User: The target is indole-3-glycerol phosphate synthase (trpC) from Aeropyrum pernix: MRDSFLQKAIASAKDRTSLLEEIAGNCSPKPGRPSLSSSIREWVYRVGGAVIAEYKRCSPSAGAISTLDPVSYVQATRDASAAYSVLTEPNWFCGSIELIPYFARYKPVLAKDFIVSETQIRIAACMGASAALLIMEALTPRELQELAAAASRYGVEVLVETPDASHAVEASRLAPGSIIGVNSRDLKTLRVDYEAMLREVSKAREQLPGEVILVAESGIDSPDKALKAFKAGAQAILVGTAFMKNPQLREKILAELLQIP

The starting antibody Fv, numbered sequentially along each chain, is: VH: EVQLVQSGAEVKKPGESLKISCKGSGYSFTLYWIEWVRQMPGKGLEWMGEIDPDDDYTKYEKNFKGQVTISADKSISTAYLQWSSLKASDTAMYYCARGTYWDSSPETAFDIWGQGTLVTVSS VL: EIVLTQSPGTLSLSPGERATLSCRSSQSFEYDEGYTYLHWYQQKPGQAPRLLIYKVSNRFSGIPDRFSGSGSGTDFTLTISRLEPEDFAVYYCMQGKHYPLTFGGGTKVEIK

A model of the two together, with the target as the first chain:
């Protein structure tokens, strides 16, 4: 039987949790962590959309993406980003839980990993994360509910990543109050379907209450694609590789947003 | 030897059903995707869709979705392409190919191809 | 959908000559996560396609070193440094990262 990338990542996350508990012990979530959802809503109010800038040094399909250090990335992105998405997964994304503090002092941080235990959520909050990623395709409905409840106990918001509108609606039901992501990347093939993502965001927007924050993920590598995602009904976009490779792209996207009448 | 062997040529009339096969051998069938590619007479290659034989996860190109069914039987290492009602415009060569994903090499390329199944639909 | 435009449509050359085949994408792969999944296939008359080059420039196992690939962004090239009689065929580029997967229209390399 073949283990998919997702299955390998989940197994690794379970192994890593034992080490995290040993190292972090009984740490407490940092006080004063800002709200991811509030920052997104503030940007939507001010300019019509929000940008979550993702710090990602590696990917499973390419290895190294960029040698840009966290300080330089923050300097280039801080003034124009609503939040940071910080990869903490070490084996395929070259991430670390220790990266969170570099970003959290400036903006809300989404801890981006394959989260399978509440220990991962607690420790991310200890390091200053405001939110944690839950991948719907990696979790049973019960696991999703339990982890979202645990996040609430630690004062951690949840972004639930989903593949389409029907899953987005179900995720909002299973984890009320969560931020909902629609991902253009197929987690089994790692291929990208940007046009399908636009259609599914639009469908999800029609079916979900207006107060539910929708985030368009992956495949956004131009101002035109960013604007189309917002037009489709996303309140935020999450941009990783394109920002890691071209810092000026951030400025181009934001210039387009600021020009909206 | 790693190979994909397709079922033989078919001559059909419009409205008839058809199921053609692609059998893998010499490798672990469920570790790779099966891709389907159409080549109309004198034309180029068109991706139709793909299936993961391990769990039957399937993706279709939008114009083929609802027009064909892609399936697999992993117990006999075989993938299928199926029409419920053929049209004259379905006349083409149909290839299966072994697909890969982000795994090592060659990622996302089609590294092994079947010999093709010629389907002729005429009234 | 990503359109791959191959040029020329037909390339008429003699054995021993250098062939240069172009594949242009309707959108840049520059910002794709990971590698650029642009591949080249050869199809001889009456035969199935076979993989030549994967991920822009990597020769598949058993492919002679006279075949090479290069390019980035939107512009990609397959080069055959010295044509052999068995190289007269149709060549297709393909991208494997974005749904739907798409092939170029092909370049026929034929004997002059």

Expert: Every structure and outcome here comes from prediction rather than measurement.

User: Summarise the binding consequence of the VH Asp55→Tyr mutant.

Expert: Greatly reduced binding is predicted. VH Asp55, in CDR-H2, forms a salt bridge with target Lys188, which neutral tyrosine cannot do. The lost charge is a plausible cause, though the mutant has no reliable pose to inspect.

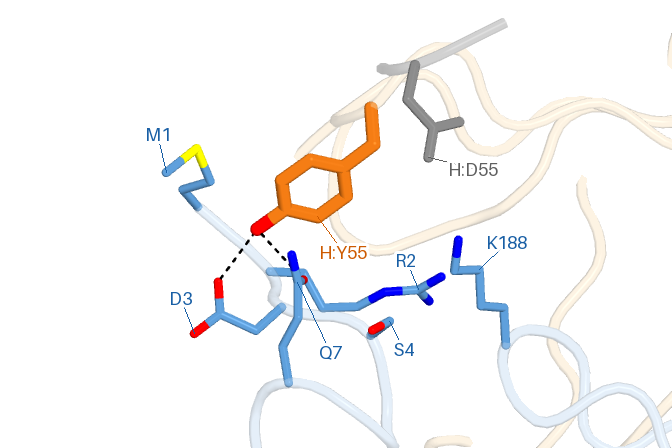
VH Asp55→Tyr near target Arg2 and Lys188, with the old side chain gray, the new one orange and target residues blue. Only one of the repeated predictions is pictured each time, with dashes for its possible hydrogen bonds; the discussion ignores those that don't recur across predictions.

User: Is binding gained or reduced with VL Tyr99→Phe?

Expert: Sharply reduced, in the prediction. This CDR-L3 tyrosine hydrogen-bonds to target Thr189, rests against Arg191 and Asp193, and pairs backbones with Val192. The mutant cannot be placed with confidence, but phenylalanine lacks only the hydroxyl, suggesting that this group matters.

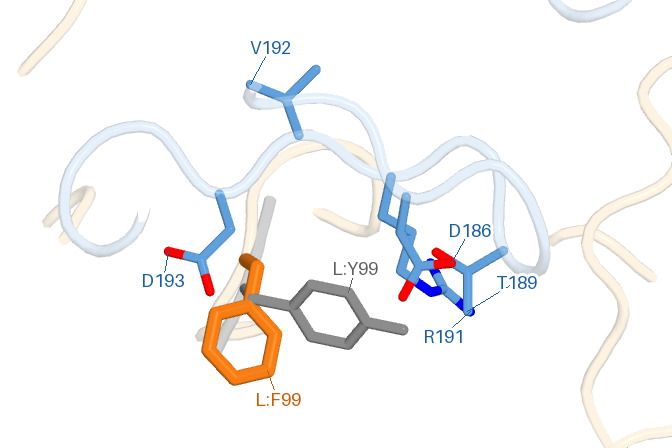
VL Tyr99→Phe with target Thr189, Arg191, Val192 and Asp193.

User: Would VH Tyr57→Phe hurt how this binder sticks to the target?

Expert: Yes, it's predicted to hurt badly. VH Tyr57, in CDR-H2, lies against target Asp186 and Lys188 and hydrogen-bonds to the aspartate. Removing the hydroxyl probably costs that bond, although the new contacts are uncertain.

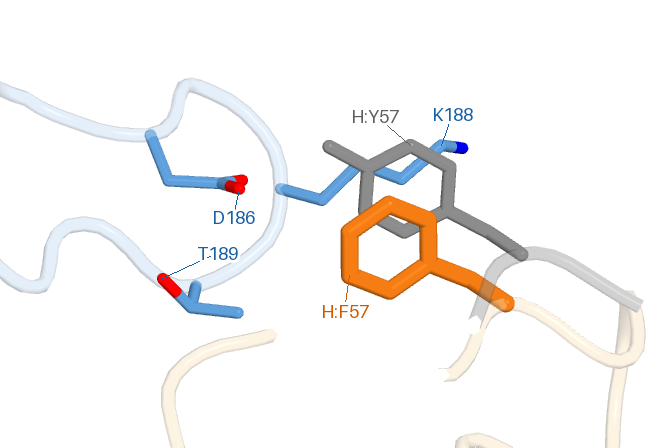
VH Tyr57→Phe with target Asp186, Lys188 and Thr189.

User: Summarise what VL Lys97→Glu does to binding.

Expert: Greatly enhanced binding is predicted, and this mutant becomes the baseline. The CDR-L3 lysine hydrogen-bonds to the backbone of target Leu190. Glutamate trades that for a salt bridge with target Arg185 and keeps the backbone pairing with Val192. A negative charge probably suits the nearby arginine much better, outweighing lost contacts with target Arg2 and Ala62.

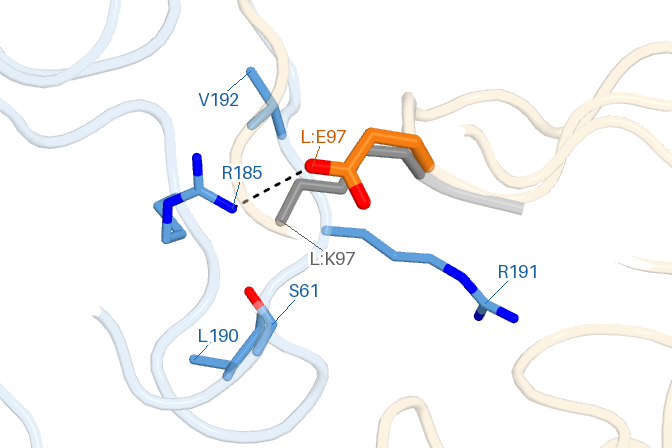
VL Lys97→Glu with target Arg185, Leu190 and Val192.

User: Against that baseline, is binding gained or reduced with VL His98→Trp?

Expert: Predicted binding is heavily reduced. The CDR-L3 histidine only grazes target Val192, and tryptophan yields no dependable pose. Its larger ring may disturb the neighbouring VL Glu97 and Tyr99, but that is conjecture.

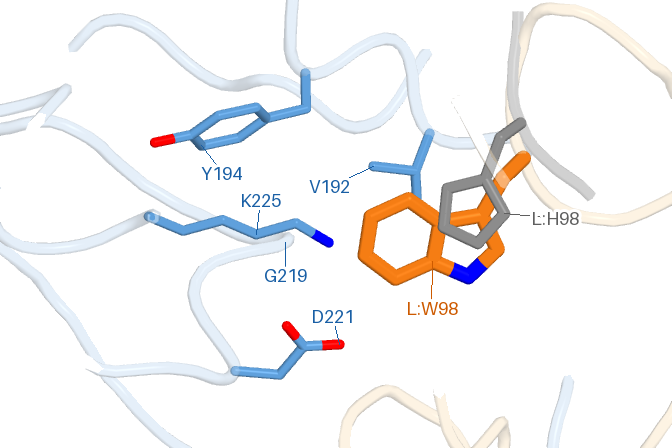
VL His98→Trp with target Val192, Tyr194 and Asp221.

User: Would VH Leu31→Glu hurt binding?

Expert: No, no real effect is expected, so the baseline stays. The CDR-H1 leucine just brushes target Met1, whereas glutamate lies against Arg2 and makes a backbone hydrogen bond to it. Elsewhere, salt bridges to target Arg2 and Arg191 appear while packing on Ser61, Lys188 and Thr189 thins. These changes may cancel out.

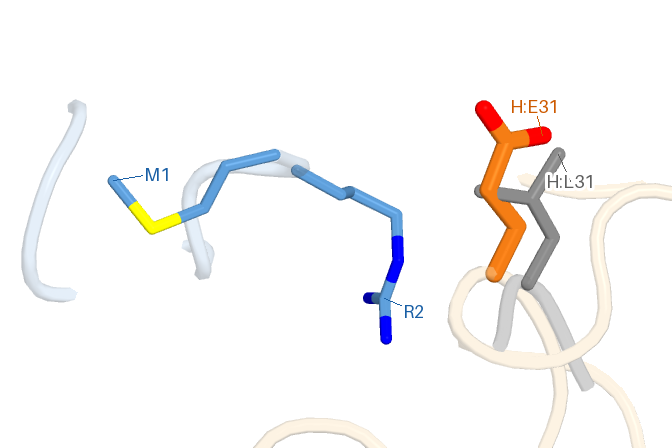
VH Leu31→Glu with target Met1 and Arg2.

User: Summarise the binding consequence of VH Leu31→Ser.

Expert: Slightly enhanced binding is predicted, and the swap joins VL Glu97 in the baseline. A glancing contact with target Met1 gives way to an equally faint one with Arg2, so the contacts don't explain the small gain.

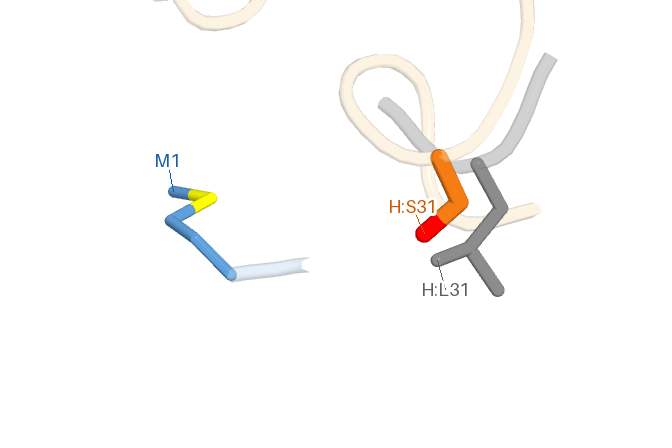
VH Leu31→Ser with target Met1.

User: Is binding gained or reduced with VH Thr108→Phe?

Expert: Neither; predicted binding is about unchanged, and threonine stays. This CDR-H3 residue hardly reaches target Arg191, while phenylalanine packs against Thr189, Leu190 and Arg191. Salt bridges also appear elsewhere, but VH Trp33 loses contact with target Lys188, and VL Tyr31 with target Asp221 and Ala242, perhaps offsetting the gains.

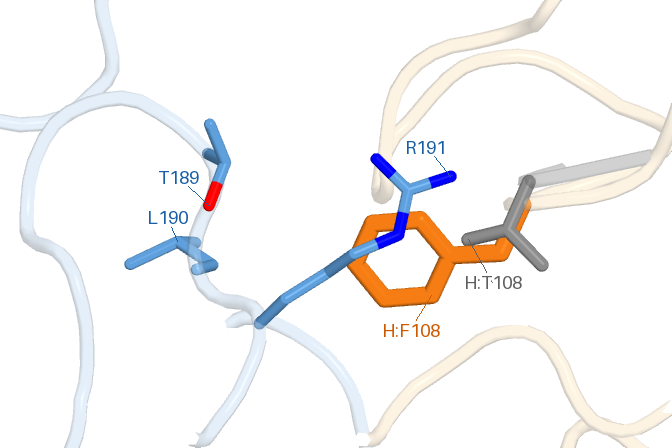
VH Thr108→Phe with target Thr189, Leu190 and Arg191.

User: Would VH Asp103→Trp hurt the binder's hold?

Expert: Yes, it's expected to hurt a great deal. In the baseline, this CDR-H3 aspartate forms a salt bridge with target Arg2, which tryptophan merely skims. VH Asp52 also trades its bridge to target Lys188 for one to Arg2, and VH Trp33 comes off that lysine. The damage may therefore extend beyond the swapped residue.

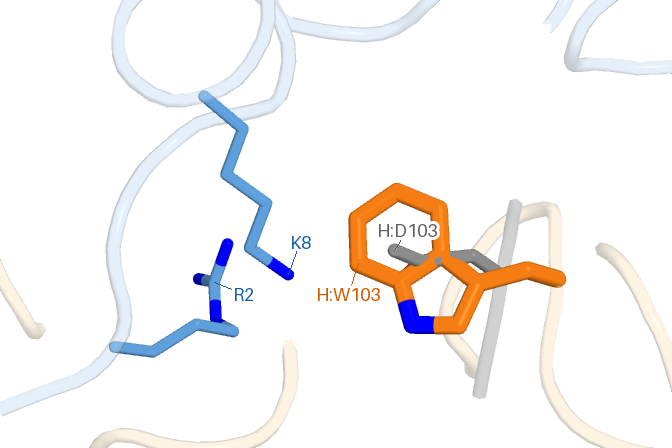
VH Asp103→Trp with target Arg2 and Lys8.

User: Summarise how VL Tyr99→Gln affects binding.

Expert: Reduced binding is predicted. Glutamine keeps the backbone pairing with target Val192 and the packing against Asp193, but loses the hydrogen bond to Thr189 and the ring's contacts with Thr189 and Arg191. Taken with the phenylalanine mutant, this suggests the site needs both ring and hydroxyl.

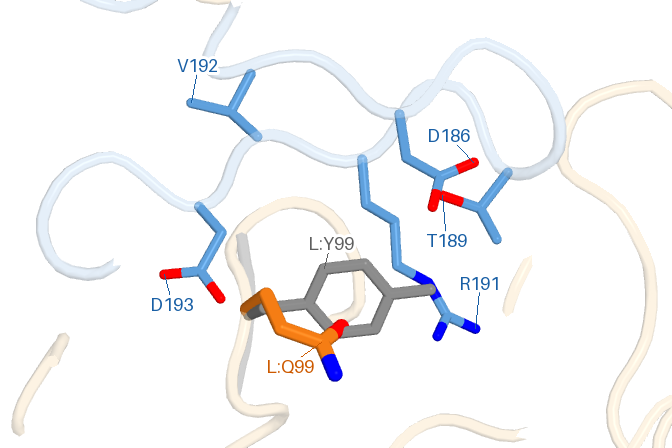
VL Tyr99→Gln with target Thr189, Arg191, Val192 and Asp193.

User: Is binding gained or reduced with VH Thr108→Tyr?

Expert: Gained, according to the prediction, so the baseline takes this swap too. Where threonine scarcely meets target Arg191, tyrosine packs against it and hydrogen-bonds to the backbone of Thr189. Since phenylalanine brings no net benefit here, the hydroxyl probably makes the difference.

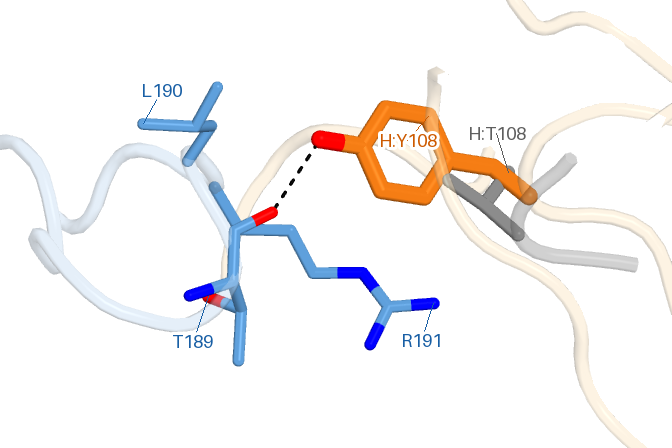
VH Thr108→Tyr with target Thr189, Leu190 and Arg191.

User: Would VH Tyr57→Glu hurt binding?

Expert: Yes, a large loss is predicted. Glutamate gains a salt bridge with target Lys188 but gives up tyrosine's packing and its hydrogen bond to Asp186. VH Lys59 also shifts its bridge from target Asp186 to Asp193. Neither glutamate nor phenylalanine can donate a side-chain hydrogen bond to target Asp186, which may explain why both fare poorly.

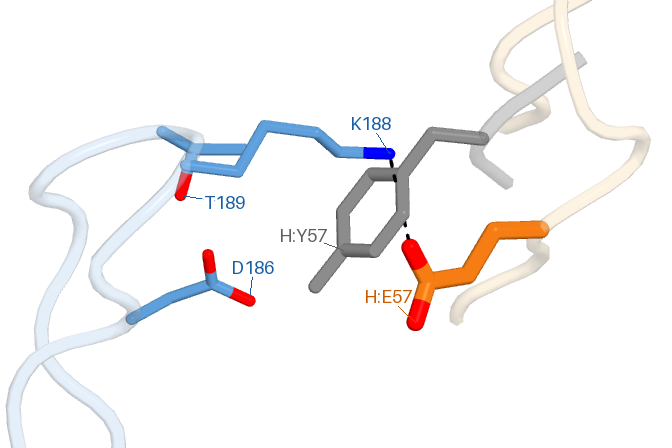
VH Tyr57→Glu with target Asp186, Lys188 and Thr189.

User: Summarise the binding consequence of VL His98→Ile.

Expert: Reduced binding is expected. Both side chains make only marginal contact with target Val192, so the direct contacts offer no explanation. Among other shifts, VL Tyr31 loses its packing against target Ala242 and Lys245. Histidine may support the surrounding loops in a way that neither isoleucine nor tryptophan does.

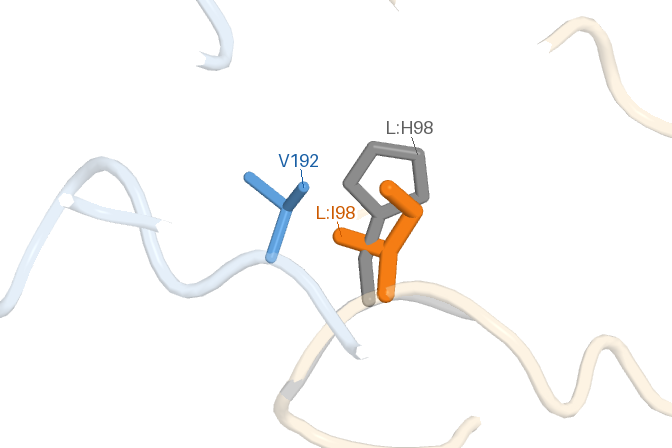
VL His98→Ile with target Val192.

User: Is binding gained or reduced with VL Leu101→Tyr?

Expert: Strongly reduced, as modelled. Either residue at this CDR-L3 position sits against target Arg191. With tyrosine, however, VH Glu50 loses its salt bridge to that arginine, and VL Glu97 loses its bridge to target Arg185. The extra bulk probably displaces these pairs, and new contacts elsewhere do not compensate.

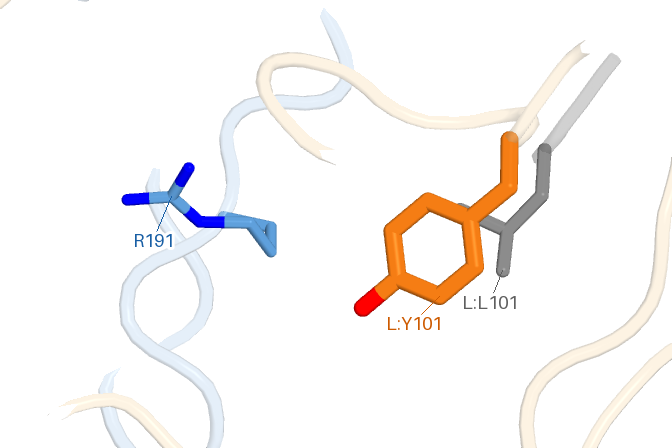
VL Leu101→Tyr with target Arg191.

User: Which design ranks best overall?

Expert: The one carrying VL Lys97→Glu, VH Leu31→Ser and VH Thr108→Tyr. It is predicted to bind far better than the start, with a confidently modelled interface.

Its sequence is: VH: EVQLVQSGAEVKKPGESLKISCKGSGYSFTSYWIEWVRQMPGKGLEWMGEIDPDDDYTKYEKNFKGQVTISADKSISTAYLQWSSLKASDTAMYYCARGTYWDSSPEYAFDIWGQGTLVTVSS VL: EIVLTQSPGTLSLSPGERATLSCRSSQSFEYDEGYTYLHWYQQKPGQAPRLLIYKVSNRFSGIPDRFSGSGSGTDFTLTISRLEPEDFAVYYCMQGEHYPLTFGGGTKVEIK

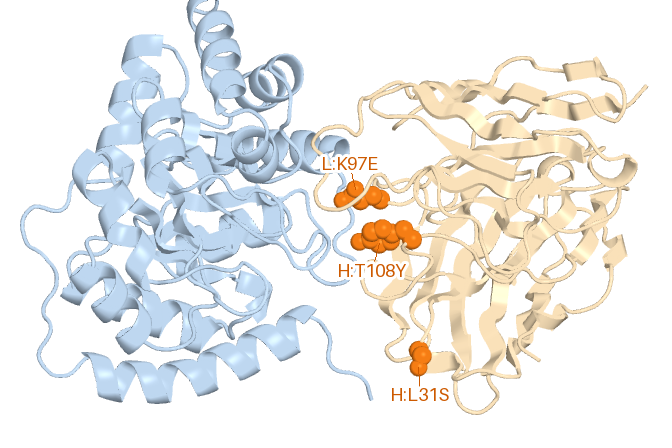
The whole final complex, with the target pale blue, the binder pale orange and the side chains that differ from the start as orange spheres.

User: What does this target want from a binder?

Expert: The predictions favor matching the charges along the target loop from Arg185 to Asp193. VL Glu33 and Glu97 meet target Arg185, VH Asp52 and Asp55 meet target Lys188, VH Glu50 meets target Arg191, and VH Lys59 meets target Asp186.

They also favor tyrosines that both pack and hydrogen-bond: VH Tyr57 at target Asp186, and VL Tyr99 and VH Tyr108 at target Thr189 and Arg191. VH Trp33, VH Trp102 and VL Tyr31 add aromatic packing, though no swap tests them. Serine is mildly preferred at VH position 31.

The predictions argue against replacing the tested tyrosines, even with phenylalanine, trading VH Asp55 or Asp103 for large aromatics, or enlarging VL Leu101. VL His98 is best kept despite its faint contact. Added contacts appear to help little when they cost the existing hold on the target loop.